# Design review: a minibinder for an Immunity protein 35 domain

The target was an Immunity protein 35 domain-containing protein from Pseudomonadota.

Target sequence: MKLNSAQVERALMQFEAQALPDDHPVVPQLASMFGDHTFFLDSGGLNVLEPAEASKPESSVGMIVNLAYWSDETLTKLSPHEPEPTGVIVSLESRH

Starting binder: SSYLWRSLSPKQRKFWRVIIEIVAVLNKYVETVTAEEQLELILLFAAGANKDDPALQKIVKKLEGKFKDPKHLKEFQKLVKKANALN

Predicted complex (target, then binder):
Amino acid sequence: MKLNSAQVERALMQFEAQALPDDHPVVPQLASMFGDHTFFLDSGGLNVLEPAEASKPESSVGMIVNLAYWSDETLTKLSPHEPEPTGVIVSLESRH
Amino acid sequence: SSYLWRSLSPKQRKFWRVIIEIVAVLNKYVETVTAEEQLELILLFAAGANKDDPALQKIVKKLEGKFKDPKHLKEFQKLVKKANALN
């Protein structure tokens, strides 16, 4: 299932509010290639958010998949790779 | 592998692998490449920019100018051509 814009916004708010030092959400241009997903850039690199259970796209829980990591400690060079699940799980539901 | 990766066509997976190779060449041979330049290149290709897109031409030309060794520049150019052929 594609994540709707409210789910995307809630997931990004959780990361931005919770201590990512460089919060530059990736625009949906990668969606043209990877499908309609949320992409973002953080201290772990370039990431995509997908439903935690691919067979249940209505899931309220997302999983972070890494597309590229920072190859240096100063976060200046990206190293892309085949998408790797990180095991990090995020809530897609509103806290209110 | 992730659901995202498995849902791509073989051509899309091959295309992403070429992008991986392009950025690896930049990381290996271009000391002055920035994350912003790398990301711009990745996003332009992922958005479907082809060889005639002025923004893609501009970032590719800028990066070409940063190579010190003509052999590595030729490698970069070959990979960019391969990516454009798959797009």

All structures and binding effects described here were computed, and none was measured.

## The binder's second and third helices

The first round changed binder Gln12 to Ile in the starting design, the initial baseline. This second-helix glutamine had hydrogen-bonded to the backbone of target Met33. The binder bearing Ile12 was predicted to engage the target less tightly than the baseline. It had no reliable pose, but isoleucine's inability to form a side-chain hydrogen bond may have mattered.

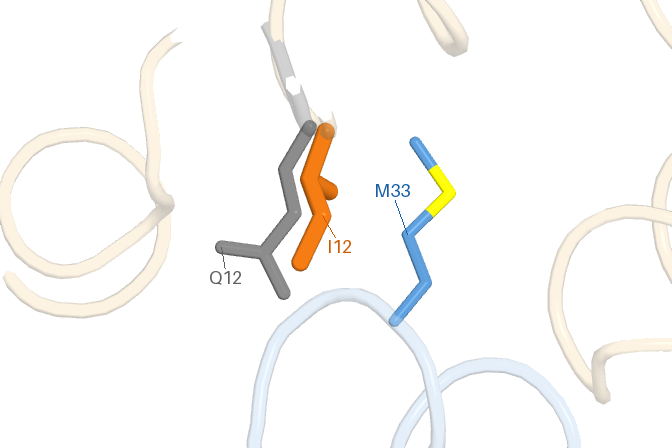
Gln12 to Ile near target Met33, with the variant laid onto the earlier pose, the old side chain gray, the new one orange and target residues blue. These views use one predicted model apiece and draw its polar contacts as dashes; the discussion ignores those that don't recur across predictions.

Round 2 changed Ile42 to Val in the binder's third helix, at a position without lasting target contact. Predicted binding suffered. The variant could not be placed with confidence, and the contacts did not explain the loss.

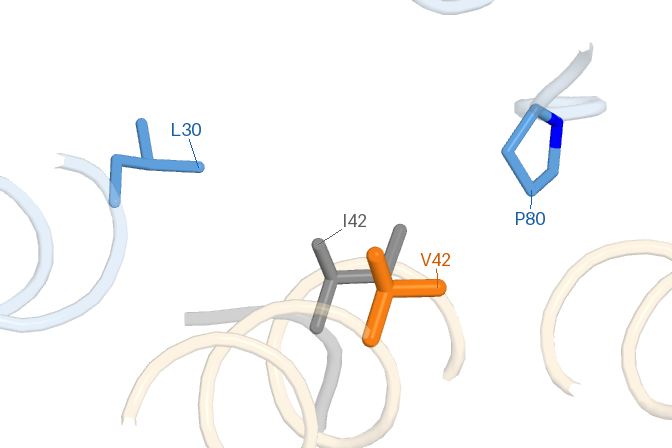
Ile42 to Val, with target Leu30 and Pro80.

Round 3 changed binder Leu39 to Phe, where the leucine had grazed target Leu41 and Leu46. For the binder carrying Phe39, modelled association was disfavored relative to the baseline. No dependable pose emerged, so crowding by the larger ring remained a guess.

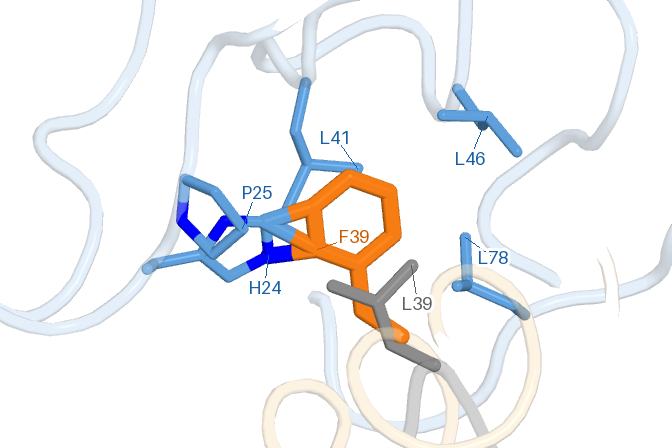
Leu39 to Phe, with target residues including Leu41, Leu46 and Leu78.

Round 4 evaluated binder Gln38 to Met. The glutamine had rested against target Lys77 and Leu78 and hydrogen-bonded to the Leu78 backbone. This binder was computed to bind more weakly than the baseline. Its placement was uncertain, though the loss of the hydrogen-bonding amide was a plausible cause.

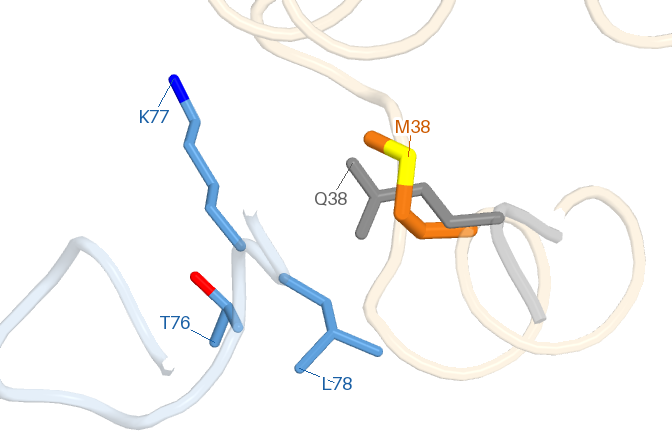
Gln38 to Met, with target Thr76, Lys77 and Leu78.

## The loop beside target Lys77

Round 5 tried binder Glu31 to Asp, shortening a loop residue that had only brushed target Lys77. Binding held steady, per the model. Aspartate kept the marginal contact, suggesting that the acid's reach mattered little. Elsewhere, binder Leu4 lost contact with target Val48.

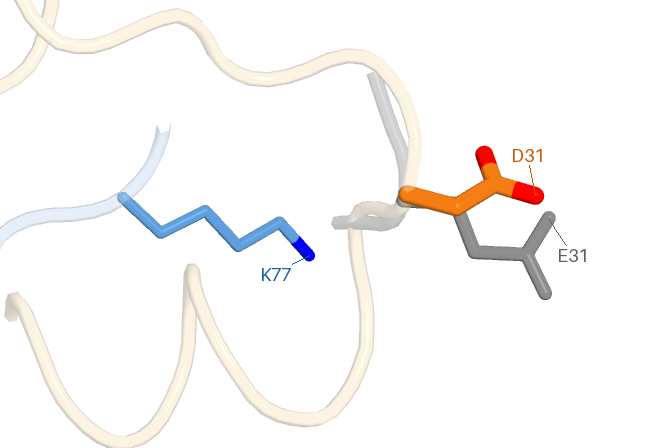
Glu31 to Asp, with target Lys77.

Round 6 changed the same Glu31 to Met, removing the charge near target Lys77. The sequence containing Met31 was predicted to bind with about unchanged tightness. Methionine also skimmed the lysine, and the same Leu4 contact lapsed. The charge apparently contributed little, and the starting design remained the baseline.

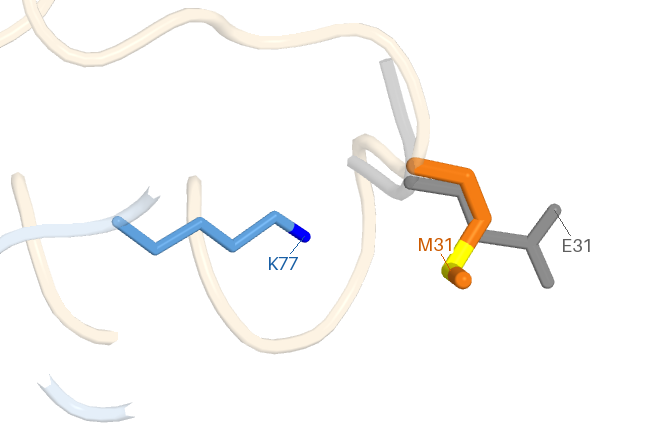
Glu31 to Met, with target Lys77.

## The binder's first helix and target Ala54

Round 7 changed binder Tyr3 to His, replacing a ring that had lain against target Ala54. The binder bearing His3 was expected to engage the target about as tightly as the baseline. Histidine kept the Ala54 contact, so the smaller ring seemed to do the same job. Binder Leu4 again parted from target Val48.

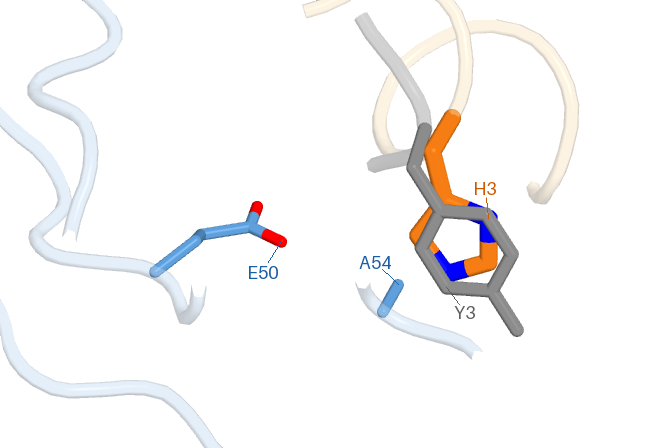
Tyr3 to His, with target Glu50 and Ala54.

Round 8 changed binder Tyr3 to Arg, replacing the ring on target Ala54 with a flexible, positively charged side chain. With this substitution, predicted binding improved, and the variant became the baseline. Arginine retained the Ala54 contact, formed a salt bridge with target Glu50 and hydrogen-bonded to the backbones of target Pro51 and Ala52. Its guanidinium group can serve several acceptors at once, which probably outweighed the lost packing of binder Leu4 on target Val48 and binder Ala35 on target Trp70.

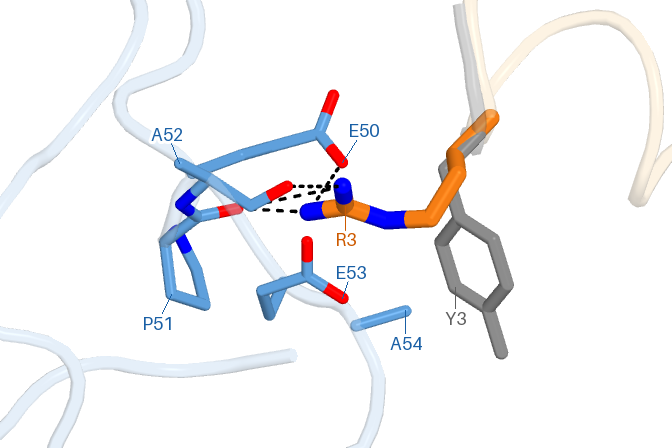
Tyr3 to Arg, with target Glu50 through Ala54.

Round 9 changed binder Arg3 to Phe, replacing the residue that had engaged target Glu50, Pro51, Ala52 and Ala54. For the binder carrying Phe3, computed association was less favorable than for the baseline. Of those contacts, phenylalanine kept only Ala54. Binder Leu4 gained a backbone hydrogen bond to target Glu50 and binder Ala35 returned to target Trp70, but these apparently could not replace arginine's polar network.

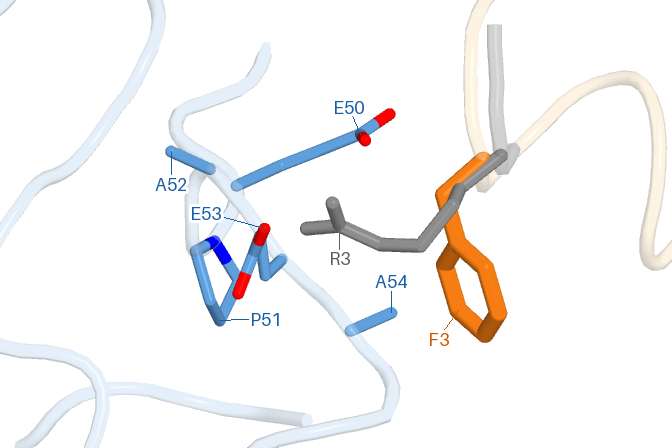
Arg3 to Phe, with target Glu50 through Ala54.

## The target's helical face and the stretch around Glu82

Round 10 evaluated binder Ala47 to Val, at a third-helix position that had touched target Gln29. This binder was predicted to bind more weakly than the baseline. Valine still met Gln29, and binder Ala35 regained target Trp70. However, the binder lost Arg3's salt bridge to target Glu50, Ile20's packing on target Glu82 and Asn27's hydrogen bond to target Ser79. Valine branches close to the backbone and suits helices less well than alanine, so it may have shifted how the binder sat.

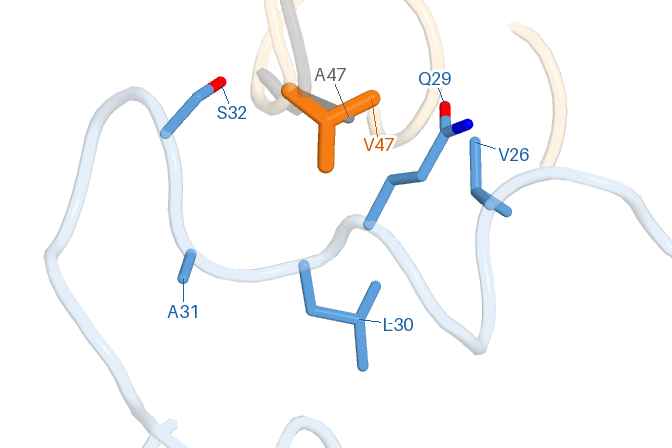
Ala47 to Val near target Gln29, Leu30 and Ser32, with the old binder laid onto the new pose.

Round 11 tried Trp5 to Phe in the binder's first helix, where tryptophan had lain against target Glu82 and Pro83. Binding dropped, per the model. Phenylalanine kept Pro83 but traded Glu82 for target Phe39 and Leu67. Binder Leu4, Trp16 and Ala35 lost their packing on target His37, Pro80 and Thr76, respectively. The smaller ring seemed to settle in a different spot at a cost across the interface.

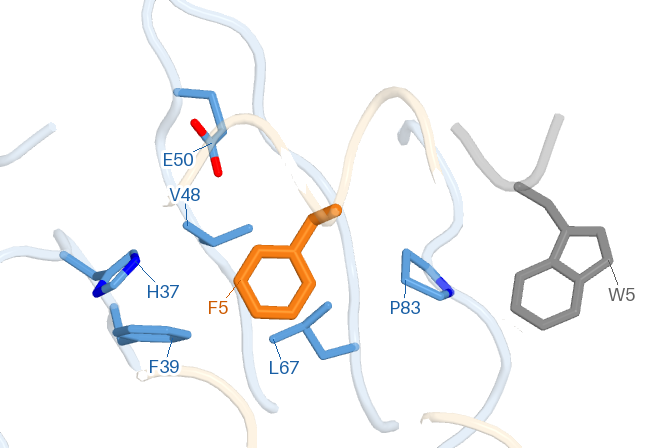
Trp5 to Phe near target Phe39, Leu67 and Pro83, with the old binder laid onto the new pose.

Round 12 changed Phe15 to Val in the binder's second helix, where the ring had pressed on target Met33. The sequence containing Val15 bound more tightly in the prediction and became the baseline, with Arg3 retained. Valine still touched Met33, binder Leu8 and Gln12 now packed there too, and Gln12 regained its hydrogen bond to the Met33 backbone. Removing the bulky ring probably let these neighbors close around the methionine.

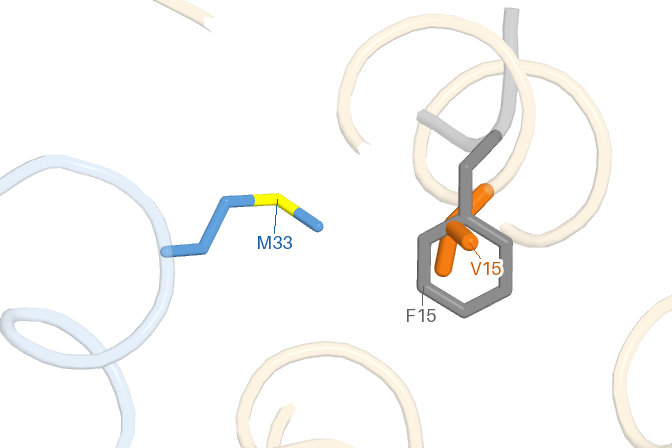
Phe15 to Val, with target Met33.

Round 13 changed binder Trp16 to Thr. The tryptophan had contacted target Met33, Phe34, Leu67 and Pro80 and hydrogen-bonded to the backbone of target His81. The binder bearing Thr16 was predicted to engage the target far less tightly than the baseline. No trustworthy pose was found. Threonine was presumably much too small to replace an indole that had bridged two regions of the target while donating a hydrogen bond.

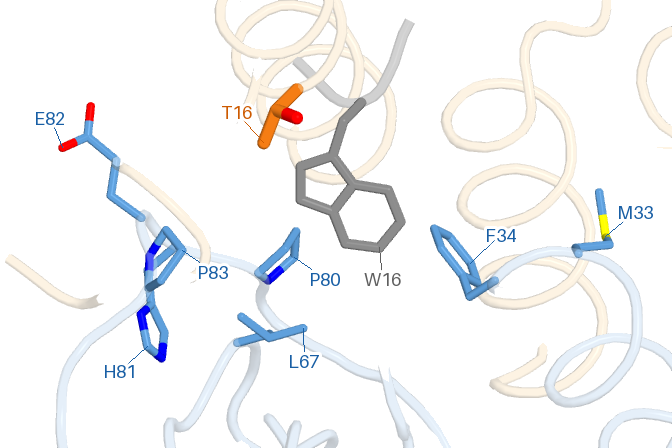
Trp16 to Thr, with target residues including Met33, Phe34, Leu67, Pro80 and His81.

Round 14 changed binder Arg17 to Met, where arginine had formed a salt bridge with target Glu82. Modelled binding was essentially unaffected, and the baseline kept Arg17. Methionine found no lasting partner, and binder Val30 lost its backbone hydrogen bond to target Lys77. The salt bridge may have been worth little, as is common when water competes for both charges.

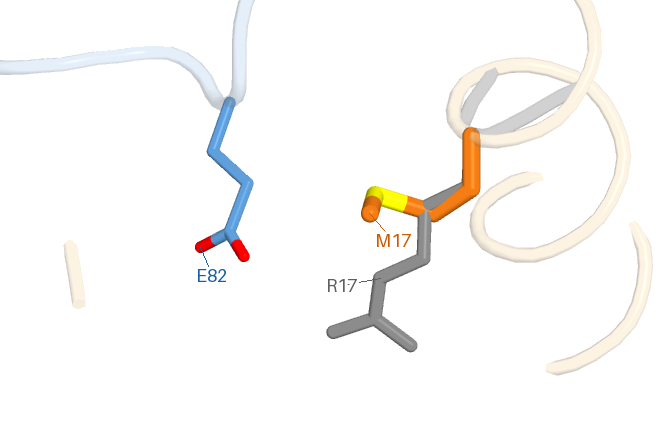
Arg17 to Met, with target Glu82.

Round 15 changed Leu43 to Gly in the binder's third helix, removing a side chain that had leaned on target Val26, Gln29 and Leu30. For the binder carrying Gly43, predicted association was favored over the baseline, and the substitution was carried forward. Glycine only grazed Val26 and Gln29, while binder Glu36 gained a hydrogen bond to target His24. The binder gave up Gln12's hydrogen bond to target Met33, Trp16's packing on target Leu67 and Ala35's packing on target Thr76. The contacts did not readily explain the gain, especially as glycine tends to destabilize helices, but the leucine may have kept this helix from settling against the target.

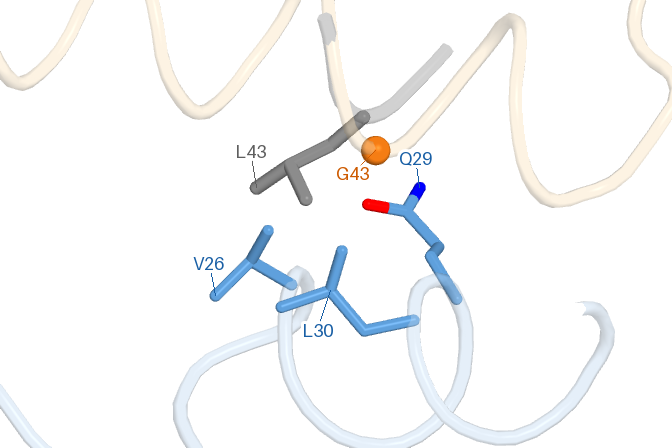
Leu43 to Gly, with target Val26, Gln29 and Leu30.

Round 16 evaluated binder Ala47 to Asn, where alanine still rested on target Gln29. This binder was computed to bind about as strongly as the baseline, so Ala47 stayed. Asparagine kept that contact and added a hydrogen bond to target Ser32, perhaps offset by the cost of shedding water. Its tolerance suggested that valine's drawback had been branching more than size, although the two were tried on different baselines.

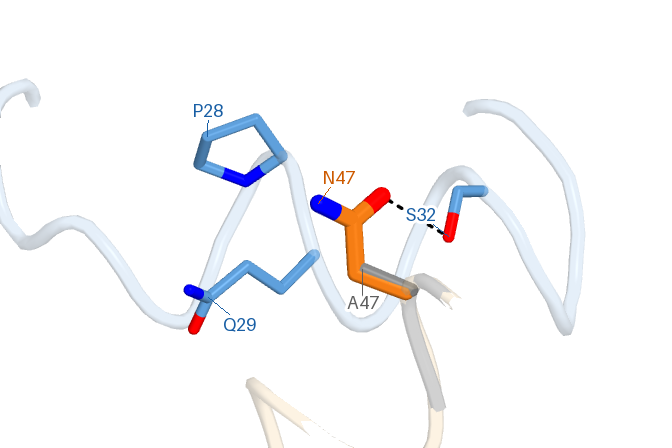
Ala47 to Asn, with target Pro28, Gln29 and Ser32.

## The interface as a whole

The best design came from round 15 and combined Tyr3 to Arg, Phe15 to Val and Leu43 to Gly. Its predicted binding was far better than that of the starting design, and its interface was modelled with confidence.

Final binder: SSRLWRSLSPKQRKVWRVIIEIVAVLNKYVETVTAEEQLELIGLFAAGANKDDPALQKIVKKLEGKFKDPKHLKEFQKLVKKANALN

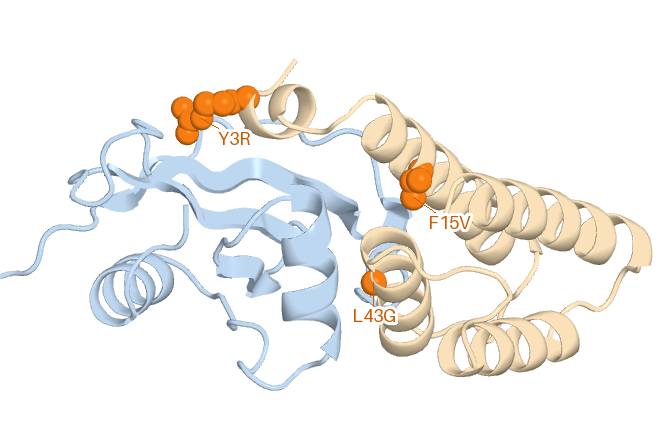
The final complex, with the target pale blue, the binder pale orange and side chains that differ from the start as orange spheres.

The predictions favored a hydrophobic center built on binder Trp16, which spanned target Met33, Phe34 and Pro80. Beside it, compact valine was preferred to phenylalanine at binder position 15, sharing target Met33 with binder Leu8 and Gln12. In the binder's first helix, they favored tryptophan at position 5, against target Glu82 and Pro83, and arginine at position 3, reaching target Glu50 and the neighboring backbone. Binder Leu4, Ile20, Val23, Asn27 and Ala35 also lined the interface but were never varied.

Elsewhere on the binder, the predictions favored glutamine at positions 12 and 38 over the nonpolar replacements tried, along with leucine at 39, isoleucine at 42, glycine at 43 and either alanine or asparagine at 47. The charges at 17 and 31 each appeared dispensable. The binder changes to avoid, by these predictions, were phenylalanine at 3 or 39, valine at 42 or 47, and shrinking Trp5 or, above all, Trp16.